An antibody Fv against a RelE/ParE family toxin

The starting design is an antibody Fv that sits on a helical face of its target, a RelE/ParE family toxin from a type II toxin-antitoxin system of Gammaproteobacteria.

Target: MSSKYKIRKKALMDLEKIWLYTFNHWGVEQADDYVRLITDKFEWLAENPKAGQPRHEIKSGYLSALAGSHLIFYKLTRHQPDIVSVIHQKADISSRVGSPKEKFLP

Starting design: VH: QVQLVQSGAEVKKPGSSVKVSCKASGYTFTSYAIHWVRQAPGQGLEWMGIINPLLGFAYYNQRFKGRVTITADESTSTAYMELSSLRSEDTAVYYCARDGSPRSPLAYWGQGTLVTVSS VL: DIVMTQTPLSLSVTPGQPASISCRSSQSLLDKLDEENLHWYLQKPGQSPQLLIYKASNRASGVPDRFSGSGSGTDFTLKISRVEAEDVGVYYCMQTVEAPYTFGQGTKLEIK

Structure prediction before any mutation:
């Protein structure tokens, strides 16, 4: 656990789902590596907090950043990332607003 | 050097629970998965489950029907396995084991913890 | 669950002679990354298991080159080219292609 960023319960649940999915399809080695790739990005964002793409269409003050096949959604409090969720890039946006042109994926 | 040091032997009554500890040293605790494996006297090896210590994600052998809980405490570099509703057939040596590098399964083993379940 | 079947279950060998242990799985151990997820362990008397061979044919660190592994799919073999007294113990194969991970029954190796 790093004091460089905060991680919300929702984001931890998202990571657990990602770990379980990867574990069941590729095994523990790949699951651990992939989750580490994502958590390394959290640390990178702590050092580069404004590097994410602004996502005002979702909520004011939200940013996103890509890690592997997933988007990290976060906001900033005093330059500290607050990790809100981790969503597969194909599930982006539509899940929040019910867009007719996209479907949710887990 | 990598070491896994387990808690001491225990004698338990049927229906109770046991919690075995596995203290890791010589490496970054959160970087490697920890498995739990048991061996009944004179018998083979049985895999119980695995934990990712970084975030505490665990996967269990369904054979234990939710009786096993595996946890990790980063602050003490210690993994735990708790087995509940103990039966006499749970008498075994319980091992923790860490995956190796280059990611070879169960490359480092604790010394084992004998748990005896008797009335 | 994947069933792992070892043969023989017991083996008595004269020092210096070769030994061979077979492990068969109820389904293929080849994963989506084209690796064979079959591993071999030795448990010497009174000791914890130790890794000998991982991913079918790779020797673990510190394991003598008289130990070798081979095989693919569902049929795997551990060979010891010249058995030594320190090789006494029980040998287990294990699969990690699919949870729950499962071991063979073990093969006890003794010296004649």
């Amino acid at each position: 656990m790093s004091s460089k960023y905060k991680i919300r319960k929702k984001a931890l649940m998202d990571l657990e789902k990602i770990w379980l999915y990867t574990f069941n399809h590729w095994g523990v080695e790949q699951a651990d590596d992939y989750v580490r790739l994502i958590t390394d990005k959290f640390e990178w964002l702590a050092e580069n907090p404004k590097a994410g793409q602004p996502r005002h269409e979702i909520k004011s003050g939200y940013l996103s950043a890509l890690a592997g096949s997933h988007l990290i959604f976060y906001k900033l409090t005093r330059h500290q990332p607050d990790i809100v969720s981790v969503i597969h890039q194909k599930a982006d946006i539509s899940s929040r607003v019910g867009s007719p042109k996209e479907k949710f994926l887990p | 050097q990598v070491q896994l040091v387990q808690s001491g032997a225990e004698v338990k009554k049927p229906g109770s629970s046991v919690k075995v500890s596995c203290k890791a040293s010589g490496y970054t605790f959160t970087s490697y998965a920890i498995h739990w494996v048991r061996q009944a006297p004179g018998q083979g090896l049985e895999w119980m489950g695995i934990i990712n210590p970084l975030l505490g994600f665990a996967y269990y052998n369904q054979r234990f029907k939710g009786r096993v809980t595996i946890t990790a405490d980063e602050s003490t570099s210690t993994a735990y396995m708790e087995l509940s509703s103990l039966r006499s057939e749970d008498t075994a040596v319980y091992y923790c084991a860490r995956d190796g590098s280059p990611r070879s399964p169960l490359a480092y083993w604790g010394q084992g913890t004998l748990v005896t379940v008797s009335s | 669950d994947i069933v792992m079947t070892q043969t023989p279950l017991s083996l008595s060998v004269t020092p210096g002679q070769p030994a061979s242990i077979s492990c068969r799985s109820s389904q293929s151990l080849l994963d989506k990354l084209d690796e064979e997820n079959l591993h071999w362990y030795l448990q010497k008397p009174g000791q914890s298991p130790q890794l000998l061979i991982y991913k079918a044919s790779n020797r673990a660190s510190g394991v003598p080159d008289r130990f070798s592994g081979s095989g693919s799919g569902t049929d795997f073999t551990l060979k010891i080219s010249r058995v030594e007294a320190e090789d006494v113990g029980v040998y287990y194969c294990m699969q990690t292609v699919e949870a729950p991970y499962t071991f063979g029954q073990g093969t006890k190796l003794e010296i004649k």

Binder residues are marked VH or VL, and numbering is sequential along each chain. In CDR-H2, VH I50, L55, F57 and Y59 cover a largely hydrophobic patch around target L15, W19 and F23, while VH N52 hydrogen-bonds to target D32. VH R103 and VL K55 form salt bridges with target D33 and E29, respectively. All structures and outcomes here are computed, so real binding may differ.

The first variant is VH P53T, at a CDR-H2 proline with no consistent target contact. With it, the predicted association seems to improve. The threonine makes no lasting contact either, but nearby VH L55 now reaches target V35, perhaps because removing the proline lets the loop relax. This becomes the working design, the basis for comparison until a variant beats it.

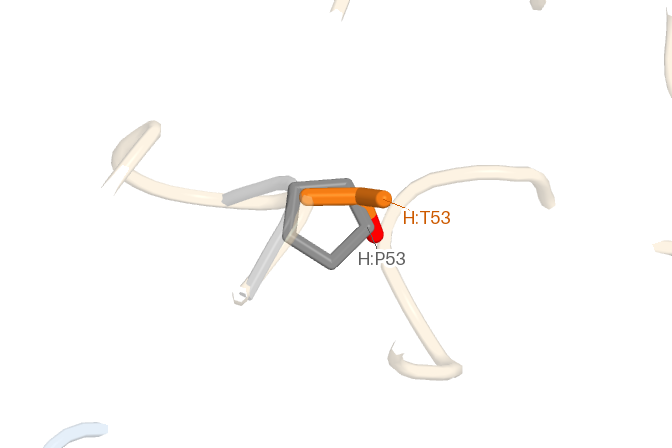
VH P53T, with the old side chain gray and the new one orange; target residues, blue in close-ups, are too distant to appear here. In every panel, a dashed line is a polar contact in that particular model; some don't hold up in repeat predictions, and the text doesn't count them.

VL A99V enlarges a CDR-L3 alanine that rests against target F23. The substitution is predicted to be unfavorable for binding and is dropped. Valine touches the same ring and adds nothing, suggesting little room for a branched side chain.

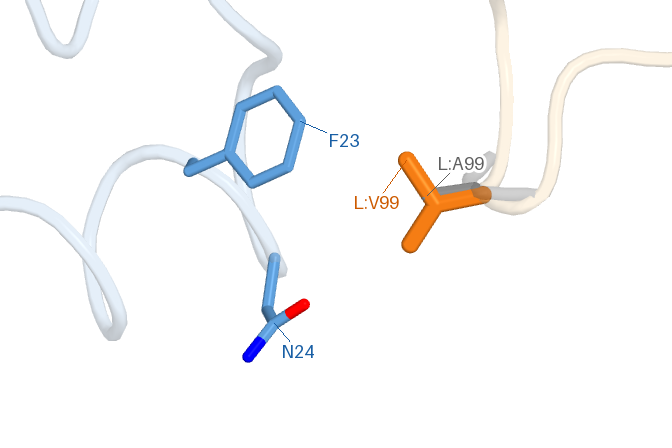
VL A99V beside target F23 and N24.

VH S31G + Y59V changes a serine that grazes target R36 and a tyrosine that contacts target W19, L20 and F23 and hydrogen-bonds to N24. Modelled binding is stronger, and both substitutions join the working design. Glycine still grazes R36, while valine keeps only W19 and F23. These contacts don't explain the gain, and neither substitution can be credited alone.

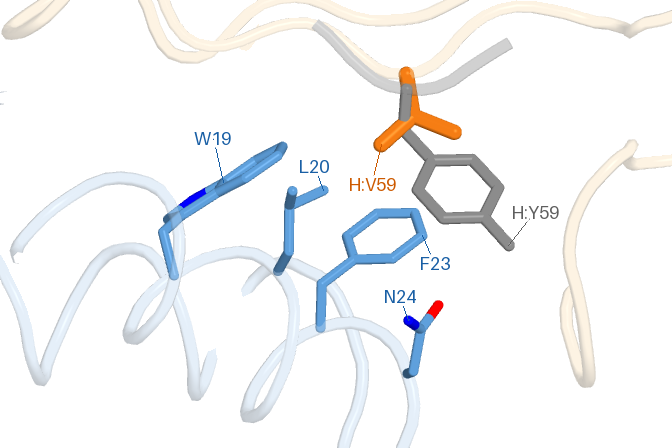
VH Y59V with target W19, L20, F23 and N24.

VH F57K + VL L33T replaces a ring lying across target L15, E16 and W19, and a CDR-L1 leucine that brushes target Q30. This binder is expected to grip the target worse, so neither is kept. Lysine meets W19 and L20 instead, and threonine skims W26 and Q30. Losing the ring may be costly, as may a new approach between negatively charged VL E35 and target E29.

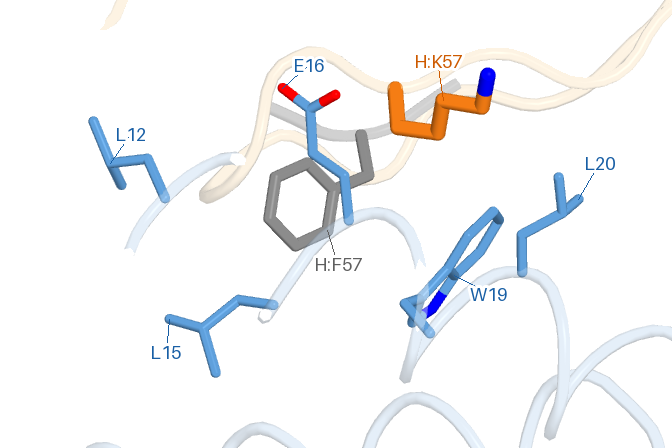
VH F57K with target L12, L15, E16, W19 and L20.

VH F57L alone swaps that ring for a smaller hydrophobic side chain. Think of it as a large downgrade to predicted binding. Leucine touches target E16, W19 and L20 but not L15, VH L55 leaves target V35, and VH D99 nears the like-charged target D32. Hydrophobicity alone apparently cannot replace a flat aromatic face, so phenylalanine stays.

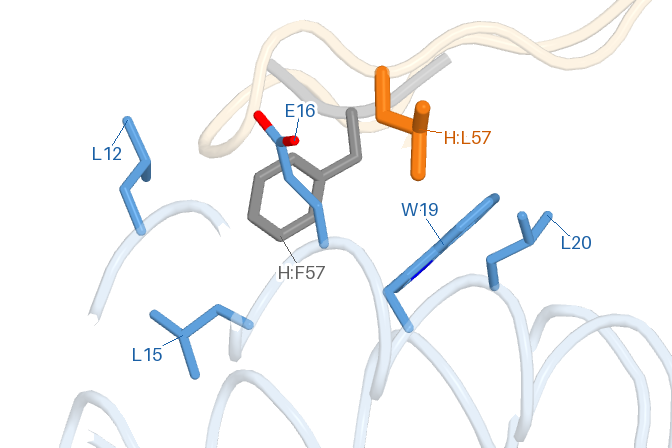
VH F57L with target L12, L15, E16, W19 and L20.

VH L54S shortens a CDR-H2 leucine that leans on target R36. The complex is predicted to form about as readily, and the working design is unchanged. Serine has no persistent contact, and VH L55 loses target V35, so these interactions seem dispensable in this setting.

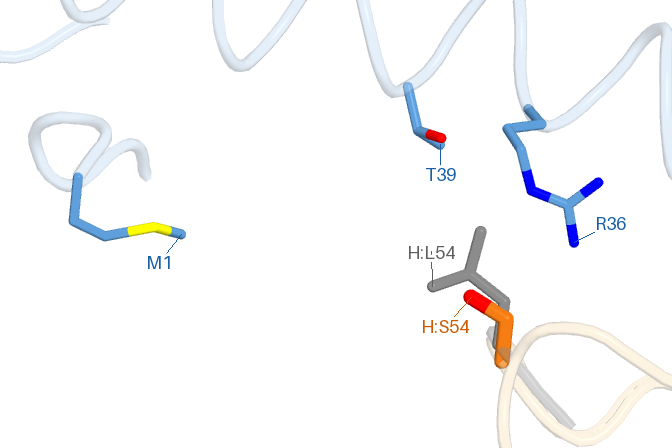
VH L54S near target M1, R36 and T39.

VH F57G removes the side chain covering target L15, E16 and W19. The modelled association seems to deteriorate sharply, and the variant is discarded. Glycine only skims the helix, VH V59 loses target W19, and VH N52 loses its hydrogen bond to target D32. The ring probably helps seat its neighbors too.

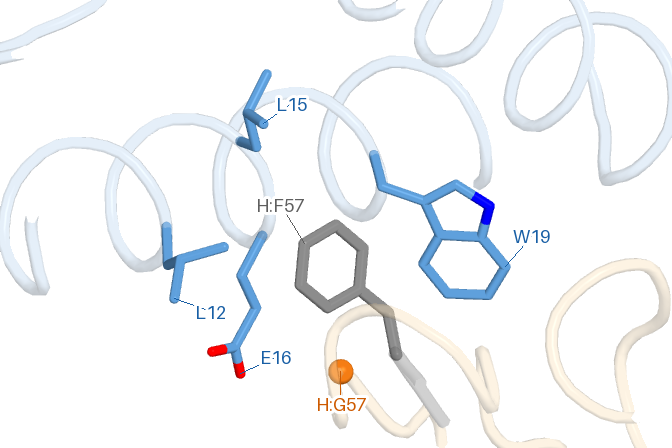
VH F57G with target L12, L15, E16 and W19.

VH L55T alters the leucine resting on target V35. It is computed to be highly unfavorable for binding, so leucine remains. The binder can no longer be placed reliably, leaving no contacts to interpret. Threonine may be too short and polar for this hydrophobic spot.

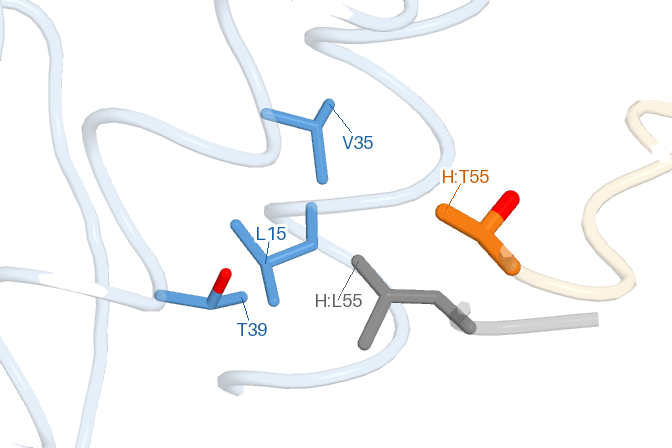
VH L55T with target L15, V35 and T39.

VH D99Y replaces a CDR-H3 aspartate that only brushes target V28. Predicted binding is stronger, and the tyrosine is carried forward. It lies against target V28, E29 and D32 and hydrogen-bonds to D32. The VH A33 backbone also bonds to D32, and VH L54 and L55 gain target T39 and E16, respectively, though VH F57 loses target L15 and VH V59 leaves target W19 and F23. A neutral ring that can donate a hydrogen bond likely suits this acidic surface better than a negative charge does.

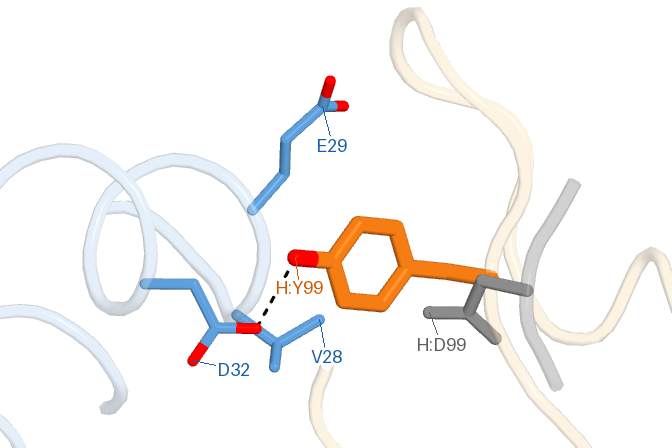
VH D99Y with target V28, E29 and D32.

VH Y99L + VL L33N changes that tyrosine and a leucine now resting on target W26. This binder is predicted to grip worse and is set aside. VH L99 scarcely reaches target E29, the bonds from VH Y99 and A33 to target D32 disappear, and VL N33 merely grazes target Q30. Either substitution could contribute.

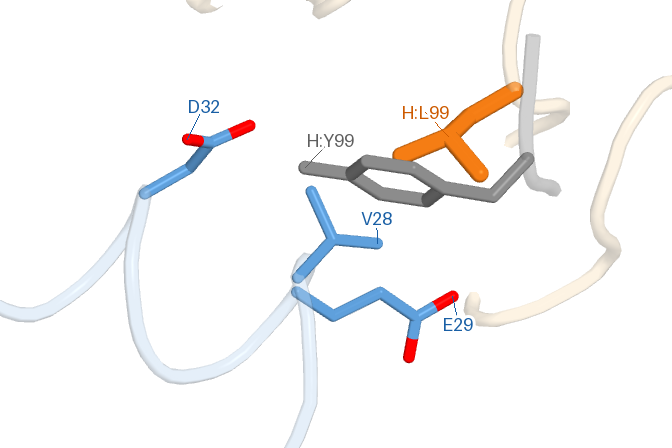
VH Y99L with target V28, E29 and D32.

VL A99F puts a ring in place of the alanine beside target F23. It amounts to a large downgrade in expected binding and is not kept. Phenylalanine reaches target W19 as well as F23, but VH I50 loses F23, and VH L54 and L55 lose target M1 and E16. As with valine, extra bulk here probably crowds the interface.

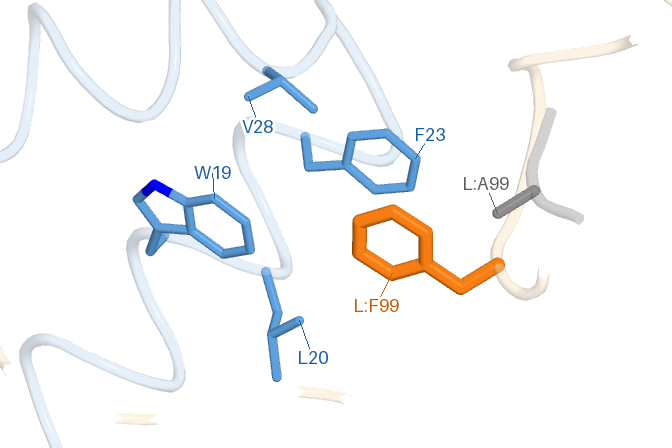
VL A99F with target W19, L20, F23 and V28.

VL K32H exchanges a CDR-L1 lysine that now only skims target H25. The modelled complex forms less readily, so lysine stays. Histidine contacts target H25 and W26 and bonds to the H25 backbone, while VH L54 loses target M1 and T39. A closer fit at one edge may come at the other's expense.

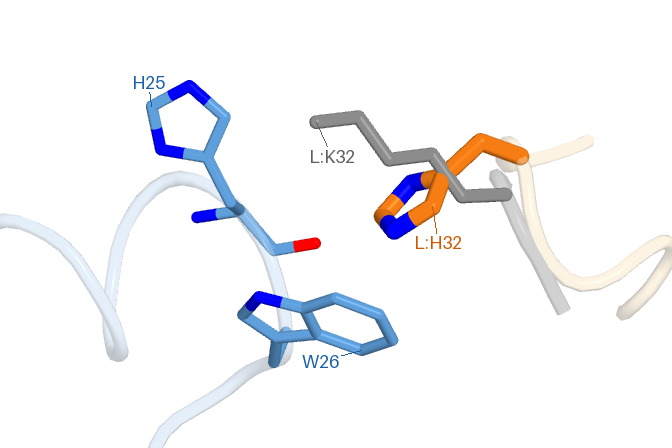
VL K32H beside target H25 and W26.

VH N52Y + Y99W enlarges residues that both hydrogen-bond to target D32, the asparagine also touching target W19 and the tyrosine V28 and E29. The predicted association seems to deteriorate greatly, and both are dropped. No dependable arrangement emerges. The larger rings may not fit around D32, though their effects cannot be separated.

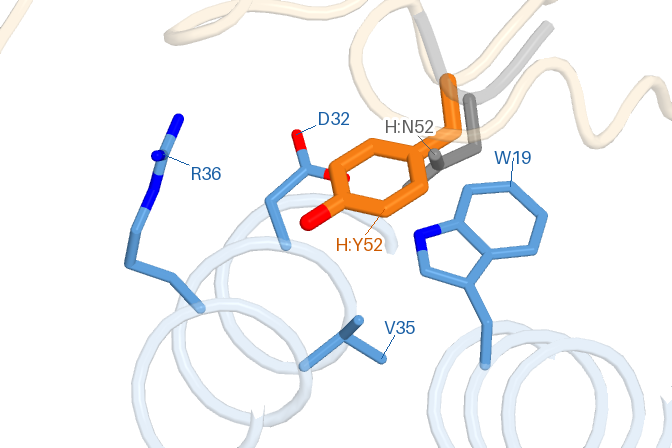
VH N52Y with target W19, D32, V35 and R36.

VH R103H changes a CDR-H3 arginine that now makes a backbone hydrogen bond to target E29. It is predicted to be about neutral for binding, and arginine is retained. Histidine makes the same bond, which plausibly depends little on the side chain.

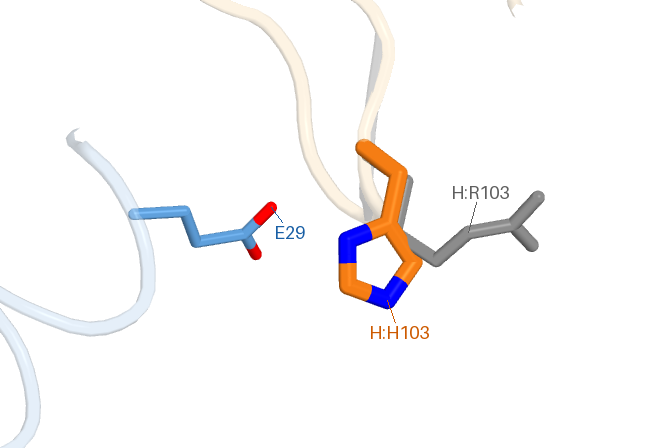
VH R103H beside target E29.

VH Y99L, now alone, replaces the tyrosine against target V28, E29 and D32. Computed binding is weaker, so the working design stands. Leucine touches only E29, and the bonds from VH Y99 and A33 to D32 are lost. VH F57 and V59 regain earlier contacts, but these apparently cannot make up for the ring and its hydroxyl.

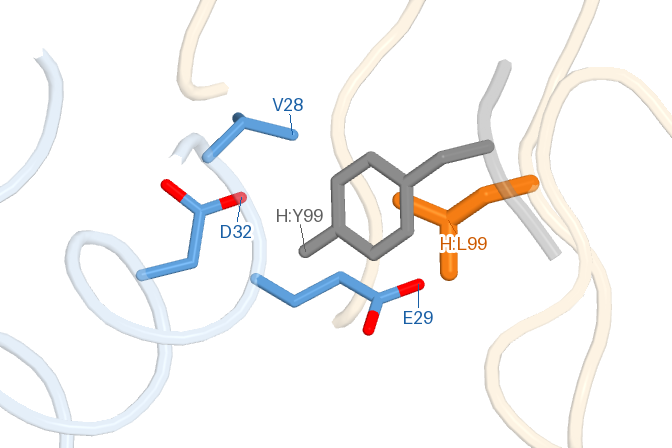
VH Y99L alone, with target V28, E29 and D32.

VH N52W + L55N changes the asparagine between target W19 and D32 and the leucine against target L15, E16 and V35. This binder is expected to grip far worse and is not adopted. Tryptophan spreads over target L15, E16, W19 and V35 without bonding to D32, while VH N55 trades hydrophobic contact for a hydrogen bond to E16. Either loss could outweigh the new contacts.

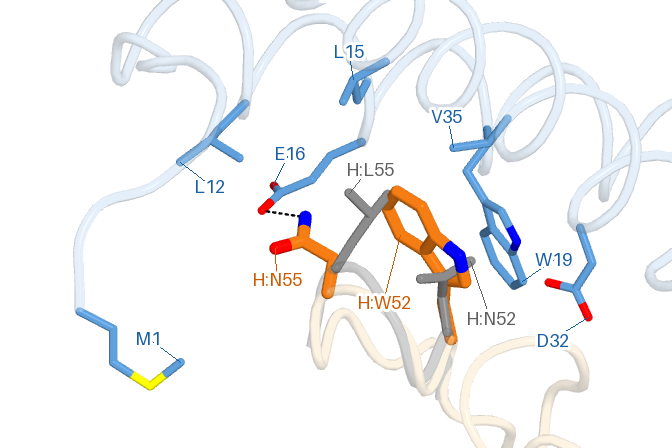
VH N52W + L55N with target M1, L12, L15, E16, W19, D32 and V35.

The best design overall carries VH S31G + P53T + Y59V + D99Y, with VL unchanged. Its interface is confidently modelled, and its predicted binding is far better than the starting design's.

Final design: VH: QVQLVQSGAEVKKPGSSVKVSCKASGYTFTGYAIHWVRQAPGQGLEWMGIINTLLGFAVYNQRFKGRVTITADESTSTAYMELSSLRSEDTAVYYCARYGSPRSPLAYWGQGTLVTVSS VL: DIVMTQTPLSLSVTPGQPASISCRSSQSLLDKLDEENLHWYLQKPGQSPQLLIYKASNRASGVPDRFSGSGSGTDFTLKISRVEAEDVGVYYCMQTVEAPYTFGQGTKLEIK

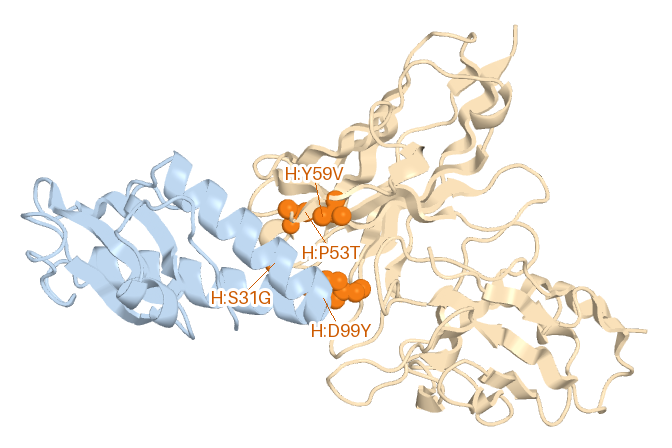
The final complex, with the target pale blue, the binder pale orange and side chains that differ from the start as orange spheres.

The predictions favor a binder that covers this target's hydrophobic patch and offers hydrogen bonds to the acidic surface beside it. That means an aromatic ring at VH 57 against target W19, leucine at VH 55 near target L15 and V35, and tyrosine at VH 99 bonding to target D32. A compact asparagine at VH 52 also appears to suit D32, although it is only ever changed alongside another residue. VL 99 is best kept small beside target F23, while VH 54 tolerates serine and VH 103 histidine. The predictions discourage removing the VH 57 ring, making VH 55 polar, leaving an acid at VH 99 or adding bulk at VL 99, even when that bulk brings new contacts.